Edits to a nanobody against an AbrB/MazE/SpoVT family DNA-binding protein

The target is an AbrB/MazE/SpoVT family DNA-binding domain-containing protein from Metabacillus idriensis, which may be shown here as a single domain.

Target sequence: MQVNHDAAAVRIVELRTGGKITVPKPFRDMFLKDDRLVEISIKEGKYIVLHEFDYVKRTSNNLKLIGSRKIDLKGCLVIPNKARLALGIHEKDYLELHQEGEQIIKKYITNK

Starting nanobody, numbered sequentially from its first residue: EVQLVESGGGLVQAGGSLRLSCVASGITSISDFMAWYRQPPGNERDWVATIVDGKTNYADSVKGRFTVSRDNAKNTLYLQMNSLEPEDTATYYCWDFDKDIWGQGTLVTVSS

The two are predicted to dock like this:
Amino acid sequence: MQVNHDAAAVRIVELRTGGKITVPKPFRDMFLKDDRLVEISIKEGKYIVLHEFDYVKRTSNNLKLIGSRKIDLKGCLVIPNKARLALGIHEKDYLELHQEGEQIIKKYITNK
Amino acid sequence: EVQLVESGGGLVQAGGSLRLSCVASGITSISDFMAWYRQPPGNERDWVATIVDGKTNYADSVKGRFTVSRDNAKNTLYLQMNSLEPEDTATYYCWDFDKDIWGQGTLVTVSS
């Protein structure tokens, strides 16, 4: 089996007070064309997906759209309370951010 | 007014099993995106499980012991709880993502 050893970037971020994460620059640059607007969905009841507008209509039947949020100029993004409740994610949890194509797929990390 | 109603709570000995139910009042269907939460006495509300379009995700503490299922004919969400332990003692709530409503809760007490 041939695997690309330079697979999608992964970053660890903290879910801070107010449901905020800092989206690393390589991840947030893909949203510049949409004025930093990001659509947020839940995939398979397990992952939060950050994606461009109309992504759900083009590519996937397994996403439940939550809504849109804007990444601010410092790279901060609020993860909606509804998404956090759906996945049992709490402030001070650490999250993995993955980049797969035009979307960021997050896995939650249970506290150590 | 639409309300979620949990039922099936009660007193059970450690090692036992219990099945909780959640149904919406009136003629409204529960959504395809539902979750279970629990609040142990004197503690914060903890996520238990999520079901979205038949796909499930569980908190580590209950994985392998608890099972979420949905009976479309009865418009009912279930939580099957096996191998119960005293730490499972809590008030259990269902949450309907699309309606963004919570049930009133059903108390589960697990004795030693």

The structures and the binding outcomes described here all come from a structure prediction model; none has been measured.

The first mutant carries F to V at position 33, in CDR1 of the nanobody. F33 is a large aromatic residue, but the starting design is not placed on the target with any confidence, so no contact can be assigned to it. The edit is predicted to diminish binding, and the starting design stays the reference. V33 has no reliable placement either. A likely reason is the loss of aromatic surface, since valine is much smaller than phenylalanine.

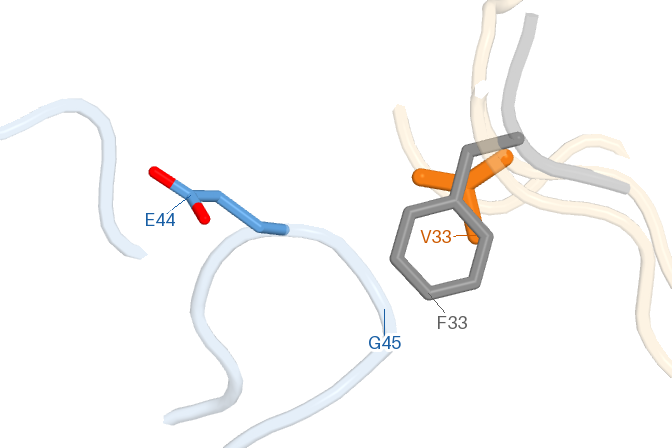
F33V in close-up, with the old side chain in gray, the new one in orange and target residues E44 and G45 in blue; the old binder is laid onto the new pose. Here and below, any dashes link polar atoms that lie close in one sampled model; a bond that most other predictions lack is treated as absent in the text.

The next mutant is K to R at position 55, in CDR2. K55 is a positively charged residue whose partner on the target, if it has one, cannot be read from the uncertain starting pose. The model expects this edit, too, to diminish binding, so the reference is unchanged. R55 is no better placed. The positive charge is kept, so charge alone does not account for the result, and the contacts offer no explanation.

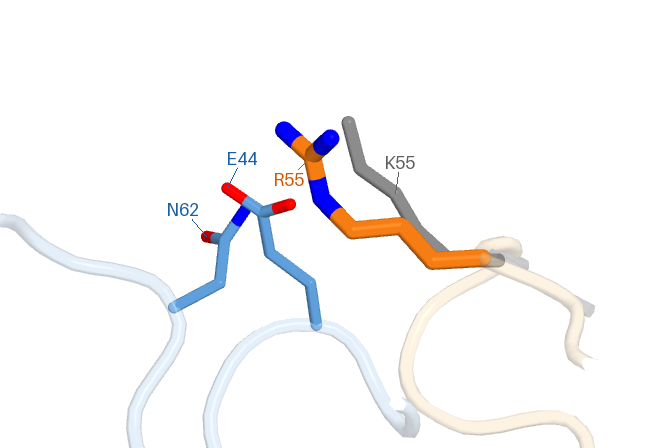
K55R in close-up, with target residues E44 and N62.

At position 95, in CDR3, the edit is W to D. It swaps the broadest aromatic side chain for a small, negatively charged one, again from a starting point with no dependable contacts. This mutant is predicted to diminish binding and is not carried forward. D95 cannot be placed with confidence. The loss of a large nonpolar surface is the probable cause, though without a trusted pose that remains a guess.

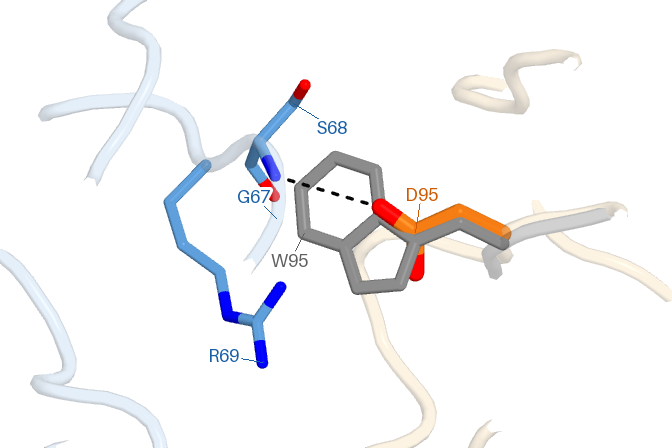
W95D in close-up, with target residues G67, S68 and R69 and the old binder laid onto the new pose.

Two positions along CDR3, the edit is F to Y at position 97. The two side chains differ only by a hydroxyl group, and F97 has no assignable contacts beforehand. The edit is predicted to boost binding, and Y97 enters the reference. The model now settles on a pose in which Y97 lies against the target's I66 and K82, while its backbone hydrogen-bonds to K82. That bond does not come from the side chain, so the contacts do not show what the hydroxyl itself adds.

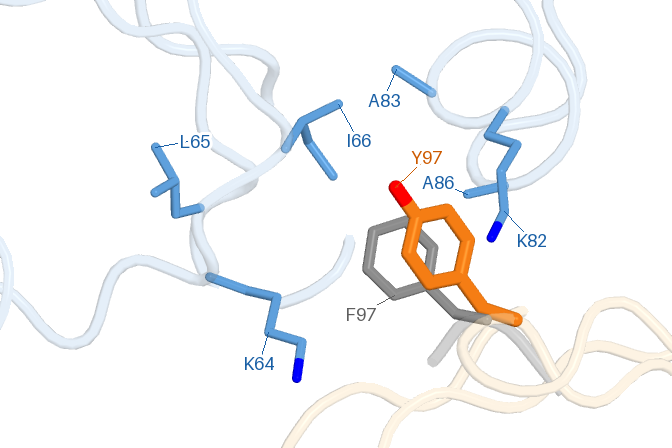
F97Y in close-up, with target residues K64, L65, I66, K82, A83 and A86.

With Y97 in place, the next mutant changes D to N at position 53, in CDR2. D53 sits at the edge of the interface, where it only grazes the target's N62. Binding is predicted to diminish, and the reference keeps D53. N53 has no confident placement. The edit removes a negative charge at almost constant size, but so light a contact is too little to explain the outcome.

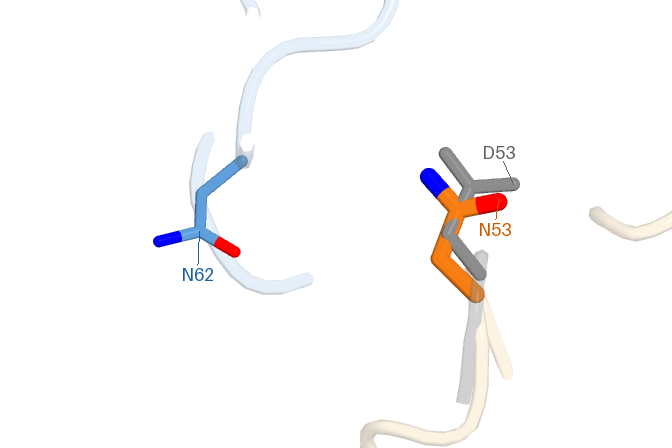
D53N in close-up, with target residue N62.

Position 100, in CDR3, goes from D to F. In the reference, D100 rests against the target's K82, a negatively charged residue beside a positively charged one. The edit is predicted to diminish binding severely, and it is dropped. F100 is left without a reliable pose. The likely reason is charge: phenylalanine offers the lysine no negative partner.

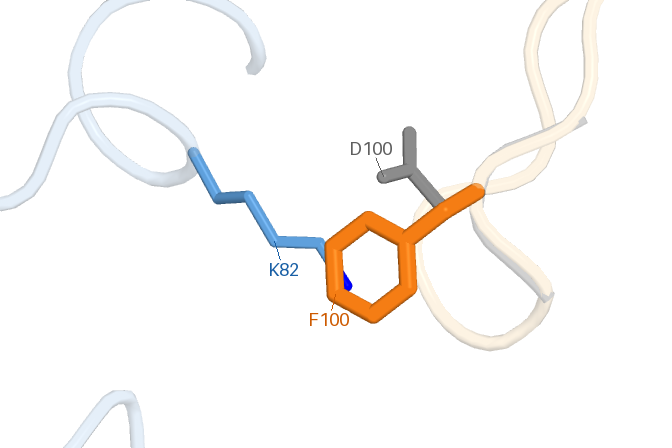
D100F in close-up, with target residue K82 and the variant laid onto the earlier design's pose.

Back at position 97, the edit is Y to W. Y97 lies against the target's I66 and K82 and holds K82 through its backbone. Tryptophan keeps the aromatic character but is larger. Binding is predicted to diminish by a wide margin, so Y97 stays in the reference. No trustworthy contacts remain for W97. The added bulk may be more than this part of the interface can take.

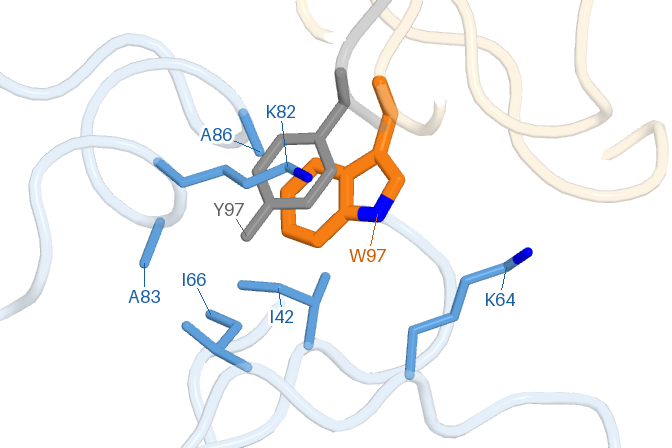
Y97W in close-up, with target residues I42, K64, I66, K82, A83 and A86.

The same tyrosine, with the same contacts to I66 and K82 of the target, is then changed from Y to N at position 97. Asparagine is small and polar, with no ring. The model again predicts a large loss of binding, and the reference holds. N97 is not confidently placed. Asparagine has little nonpolar surface to offer I66, which probably counts against it.

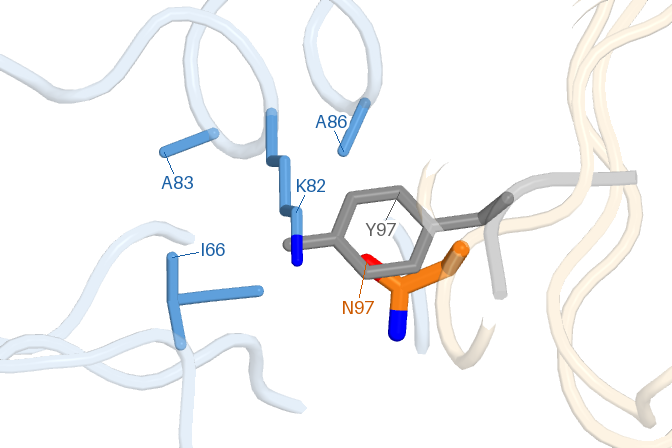
Y97N in close-up, with target residues I66, K82, A83 and A86.

The next mutant is W to L at position 95. W95 now has a visible role, covering K82, L85 and A86 on a helix of the target. The edit keeps a nonpolar side chain but gives up the aromatic rings. It is predicted to diminish binding strongly and is not kept. L95 has no dependable contacts. Leucine is probably too small to cover what tryptophan covers, which also fits the poorer prediction for aspartate at this position.

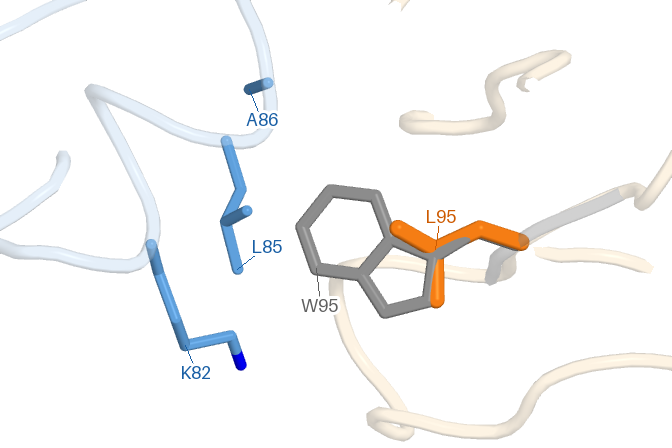
W95L in close-up, with target residues K82, L85 and A86 and the variant laid onto the earlier design's pose.

In CDR2, the edit is T to I at position 56. T56 is a small polar residue that just reaches the target's K46. Isoleucine is similar in shape but lacks the hydroxyl. The outcome is a large predicted drop in binding, and T56 remains in the reference. I56 cannot be placed with confidence. The original contact is so slight that the interface gives no clear reason for a loss of this size.

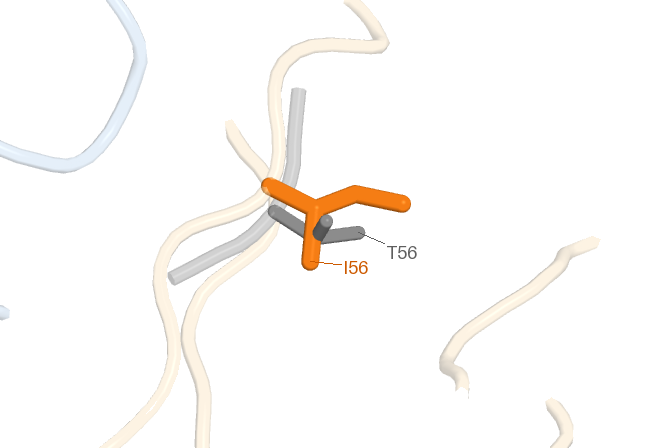
T56I in close-up, with no target residue close enough to be drawn.

Position 53 is edited again, this time from D to T. D53 still makes only its faint contact with the target's N62, and threonine is uncharged. This mutant is predicted to diminish binding greatly, so the reference keeps the aspartate. T53 has no reliable pose. Like the asparagine edit, this one removes the negative charge, but the contacts show no target residue that would need it.

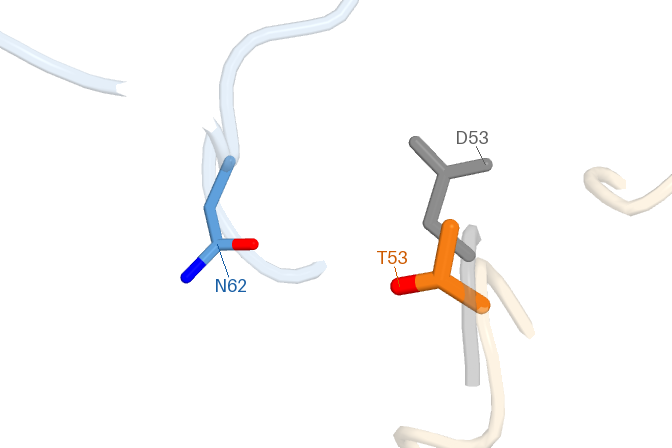
D53T in close-up, with target residue N62.

Another edit at position 100 takes D to L. D100 lies beside the target's K82, as before, and leucine is nonpolar but smaller than the phenylalanine already tried. Binding is predicted to diminish heavily, and the edit is discarded. L100 is not placed with confidence. Both nonpolar replacements remove the negative charge next to K82, so charge remains the simplest explanation.

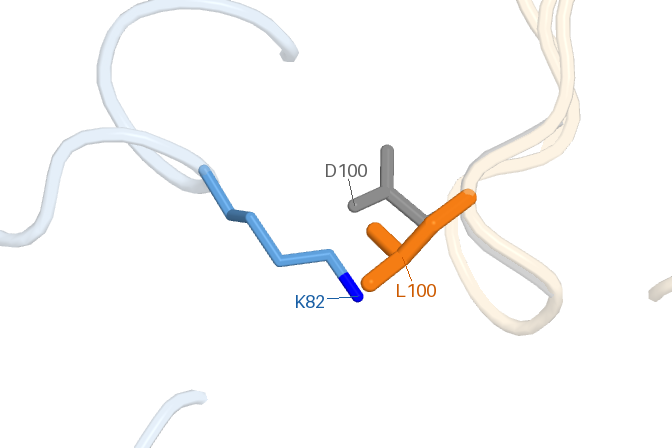
D100L in close-up, with target residue K82 and the variant laid onto the earlier design's pose.

The next mutant is N to W at position 57, in CDR2. The N57 side chain hydrogen-bonds to the backbone of the target's G45 and also lies against G45 and K46. The edit is predicted to diminish binding by a large amount, and N57 is retained. W57 has no confident contacts. Tryptophan is far bulkier and much less polar than asparagine, and probably a poor substitute beside this loop.

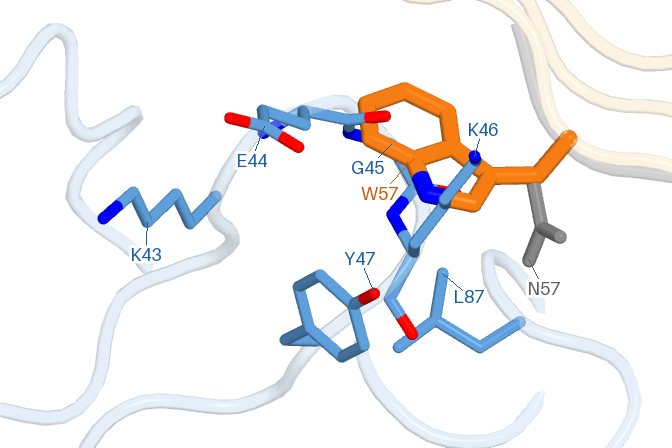
N57W in close-up, with target residues K43, E44, G45, K46, Y47 and L87 and the variant laid onto the earlier design's pose.

Still in CDR2, the edit is V to L at position 52. V52 is a nonpolar residue resting on the target's G45 and K64, and leucine is nonpolar and slightly larger. This edit is predicted to boost binding, and L52 joins Y97 in the reference. L52 touches the same G45 and K64. Its extra nonpolar surface may cover them more fully, though the list of contacts does not change.

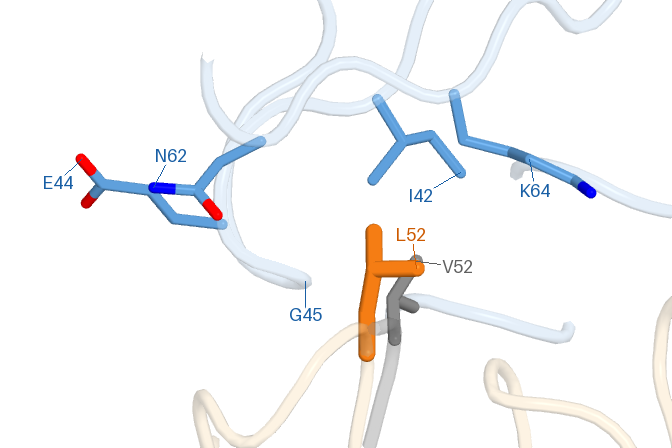
V52L in close-up, with target residues I42, E44, G45, N62 and K64.

Position 97 comes up again, with an edit from Y to H. In the updated reference, Y97 reaches K64, I66, K82 and A86 of the target and keeps its backbone hydrogen bond to K82. Histidine has a smaller, more polar ring. The model predicts a steep loss of binding, and Y97 stays. H97 has no trustworthy placement. As with asparagine, a more polar side chain probably suits the nonpolar I66 and A86 poorly.

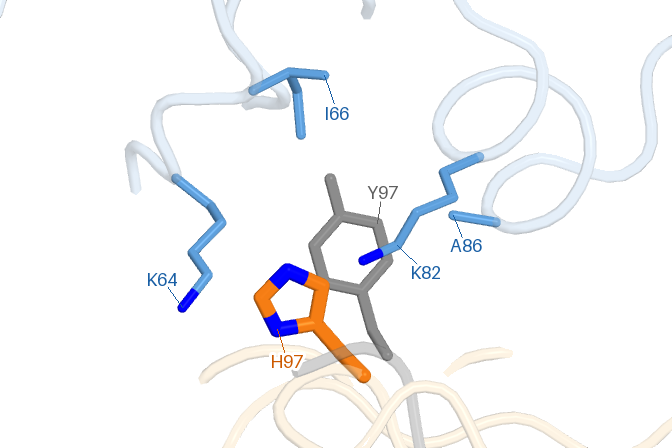
Y97H in close-up, with target residues K64, I66, K82 and A86 and the variant laid onto the earlier design's pose.

Next door in CDR3, the edit is D to L at position 98. D98 forms a salt bridge with the target's K64. Leucine is close in size but carries no charge. Binding is predicted to diminish sharply, so D98 is kept. L98 is not confidently placed. The reason is likely the lost salt bridge, which leaves K64 without its negative partner.

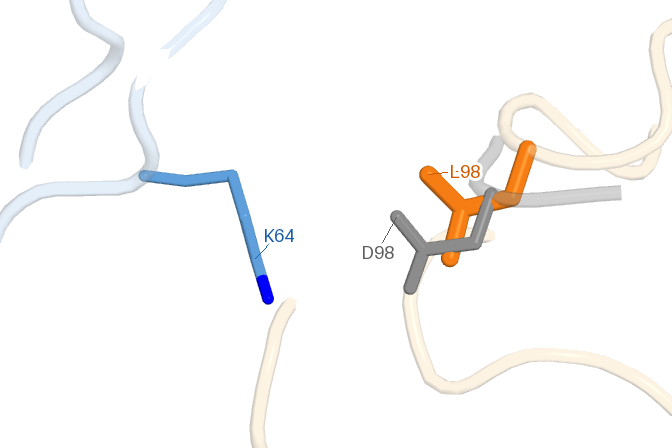
D98L in close-up, with target residue K64.

N to S at position 57 is a gentler change than tryptophan at the same place. N57 hydrogen-bonds through its side chain to the backbone of the target's G45 and lies against K46. Serine is shorter but still polar. This mutant is predicted to diminish binding, and the asparagine stays in the reference. S57 nevertheless keeps both the hydrogen bond to G45 and the contact with K46, so the contacts do not explain the loss.

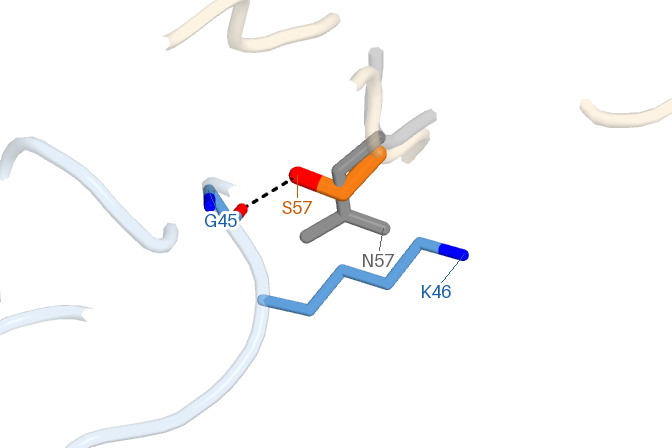
N57S in close-up, with target residues G45 and K46.

The next mutant takes Y to L at position 97. Y97 touches K64, I66, K82 and A86 of the target, and its backbone is bonded to K82. Leucine is nonpolar, smaller and not aromatic. The edit is predicted to boost binding greatly, and L97 replaces Y97 in the reference. L97 keeps the backbone hydrogen bond to K82 and the contact with A86, but no longer touches K64, I66 or the K82 side chain. Elsewhere in the binder, F33 gains I66, L52 gains I42, and the W47 side chain hydrogen-bonds to the backbone of A86. In exchange, W95 loses A86 and D100 loses K82. The smaller side chain may make room for F33 to reach I66.

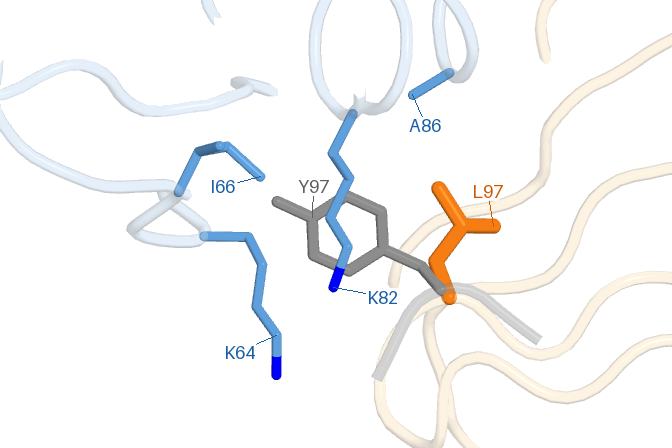
Y97L in close-up, with target residues K64, I66, K82 and A86.

In CDR1, the edit is F to W at position 33. F33 now lies over I42, K64, I66 and A86 of the target, and tryptophan is aromatic but larger. Binding is predicted to diminish markedly, and F33 stays in the reference. W33 keeps all of those contacts and adds K82, yet L52 loses I42 and E44, and N57 loses G45. The extra bulk probably disturbs the fit of CDR2, costing more than the added contact brings.

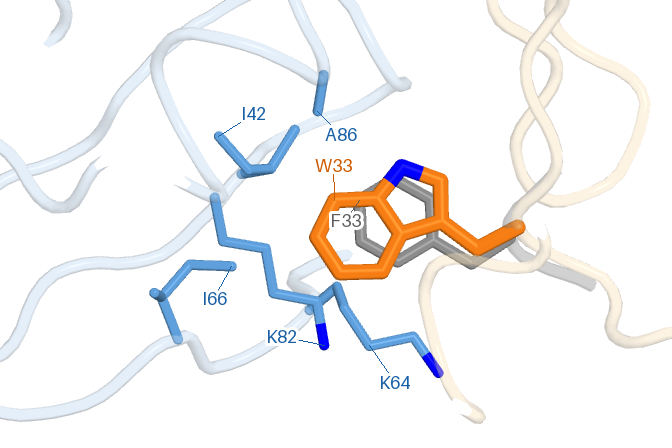
F33W in close-up, with target residues I42, K64, I66, K82 and A86.

The best design is therefore the starting nanobody with V52 changed to L and F97 changed, by way of Y, to L. It is predicted to bind far better than the start, and its modelled interface is held with moderate confidence.

Final design: EVQLVESGGGLVQAGGSLRLSCVASGITSISDFMAWYRQPPGNERDWVATILDGKTNYADSVKGRFTVSRDNAKNTLYLQMNSLEPEDTATYYCWDLDKDIWGQGTLVTVSS

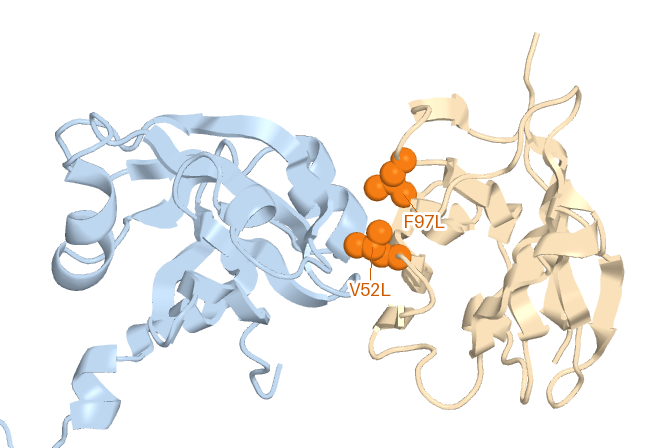
The whole final complex, with the target in pale blue, the binder in pale orange and the side chains that differ from the start as orange spheres.

What this target wants, as far as the predictions go, is a nonpolar core framed by well-placed polar and charged residues. The core faces I42 and I66 on the target's strands and L85 and A86 on its helix. Position 33 favors phenylalanine: valine is probably too small and tryptophan too large. Position 95 favors tryptophan, whose broad surface covers K82 and L85. Position 52 favors leucine over valine. Position 97 favors a leucine, whose backbone still bonds to K82. Tyrosine is predicted to be better there than phenylalanine but well short of leucine, while tryptophan, asparagine and histidine all do badly.

Around that core, the target's lysines favor negative charge. D98 pairs with K64 and is best kept. D100 also looks worth keeping, though more tentatively: both nonpolar replacements are predicted to hurt, but they were tried while Y97 was present, and D100 no longer touches K82 once L97 is in place. At the loop around G45, position 57 favors asparagine, which bonds to the G45 backbone; serine keeps that bond and still falls short. K55 lies near the negatively charged E44 in the final model, and arginine is not predicted to improve on it, although that edit was tried only in the starting design. In the framework, Y37 and W47 hydrogen-bond to the backbones of L85 and A86, and T50 in CDR2 also bonds to A86; none of these was varied, so leaving them alone is the cautious choice.

The predictions advise against oversized aromatics at 33, 57 and 97, against small or charged replacements for W95, and against uncharged residues at 98. They also favor keeping D53 and T56, but both make so little contact in the models that the reason remains open.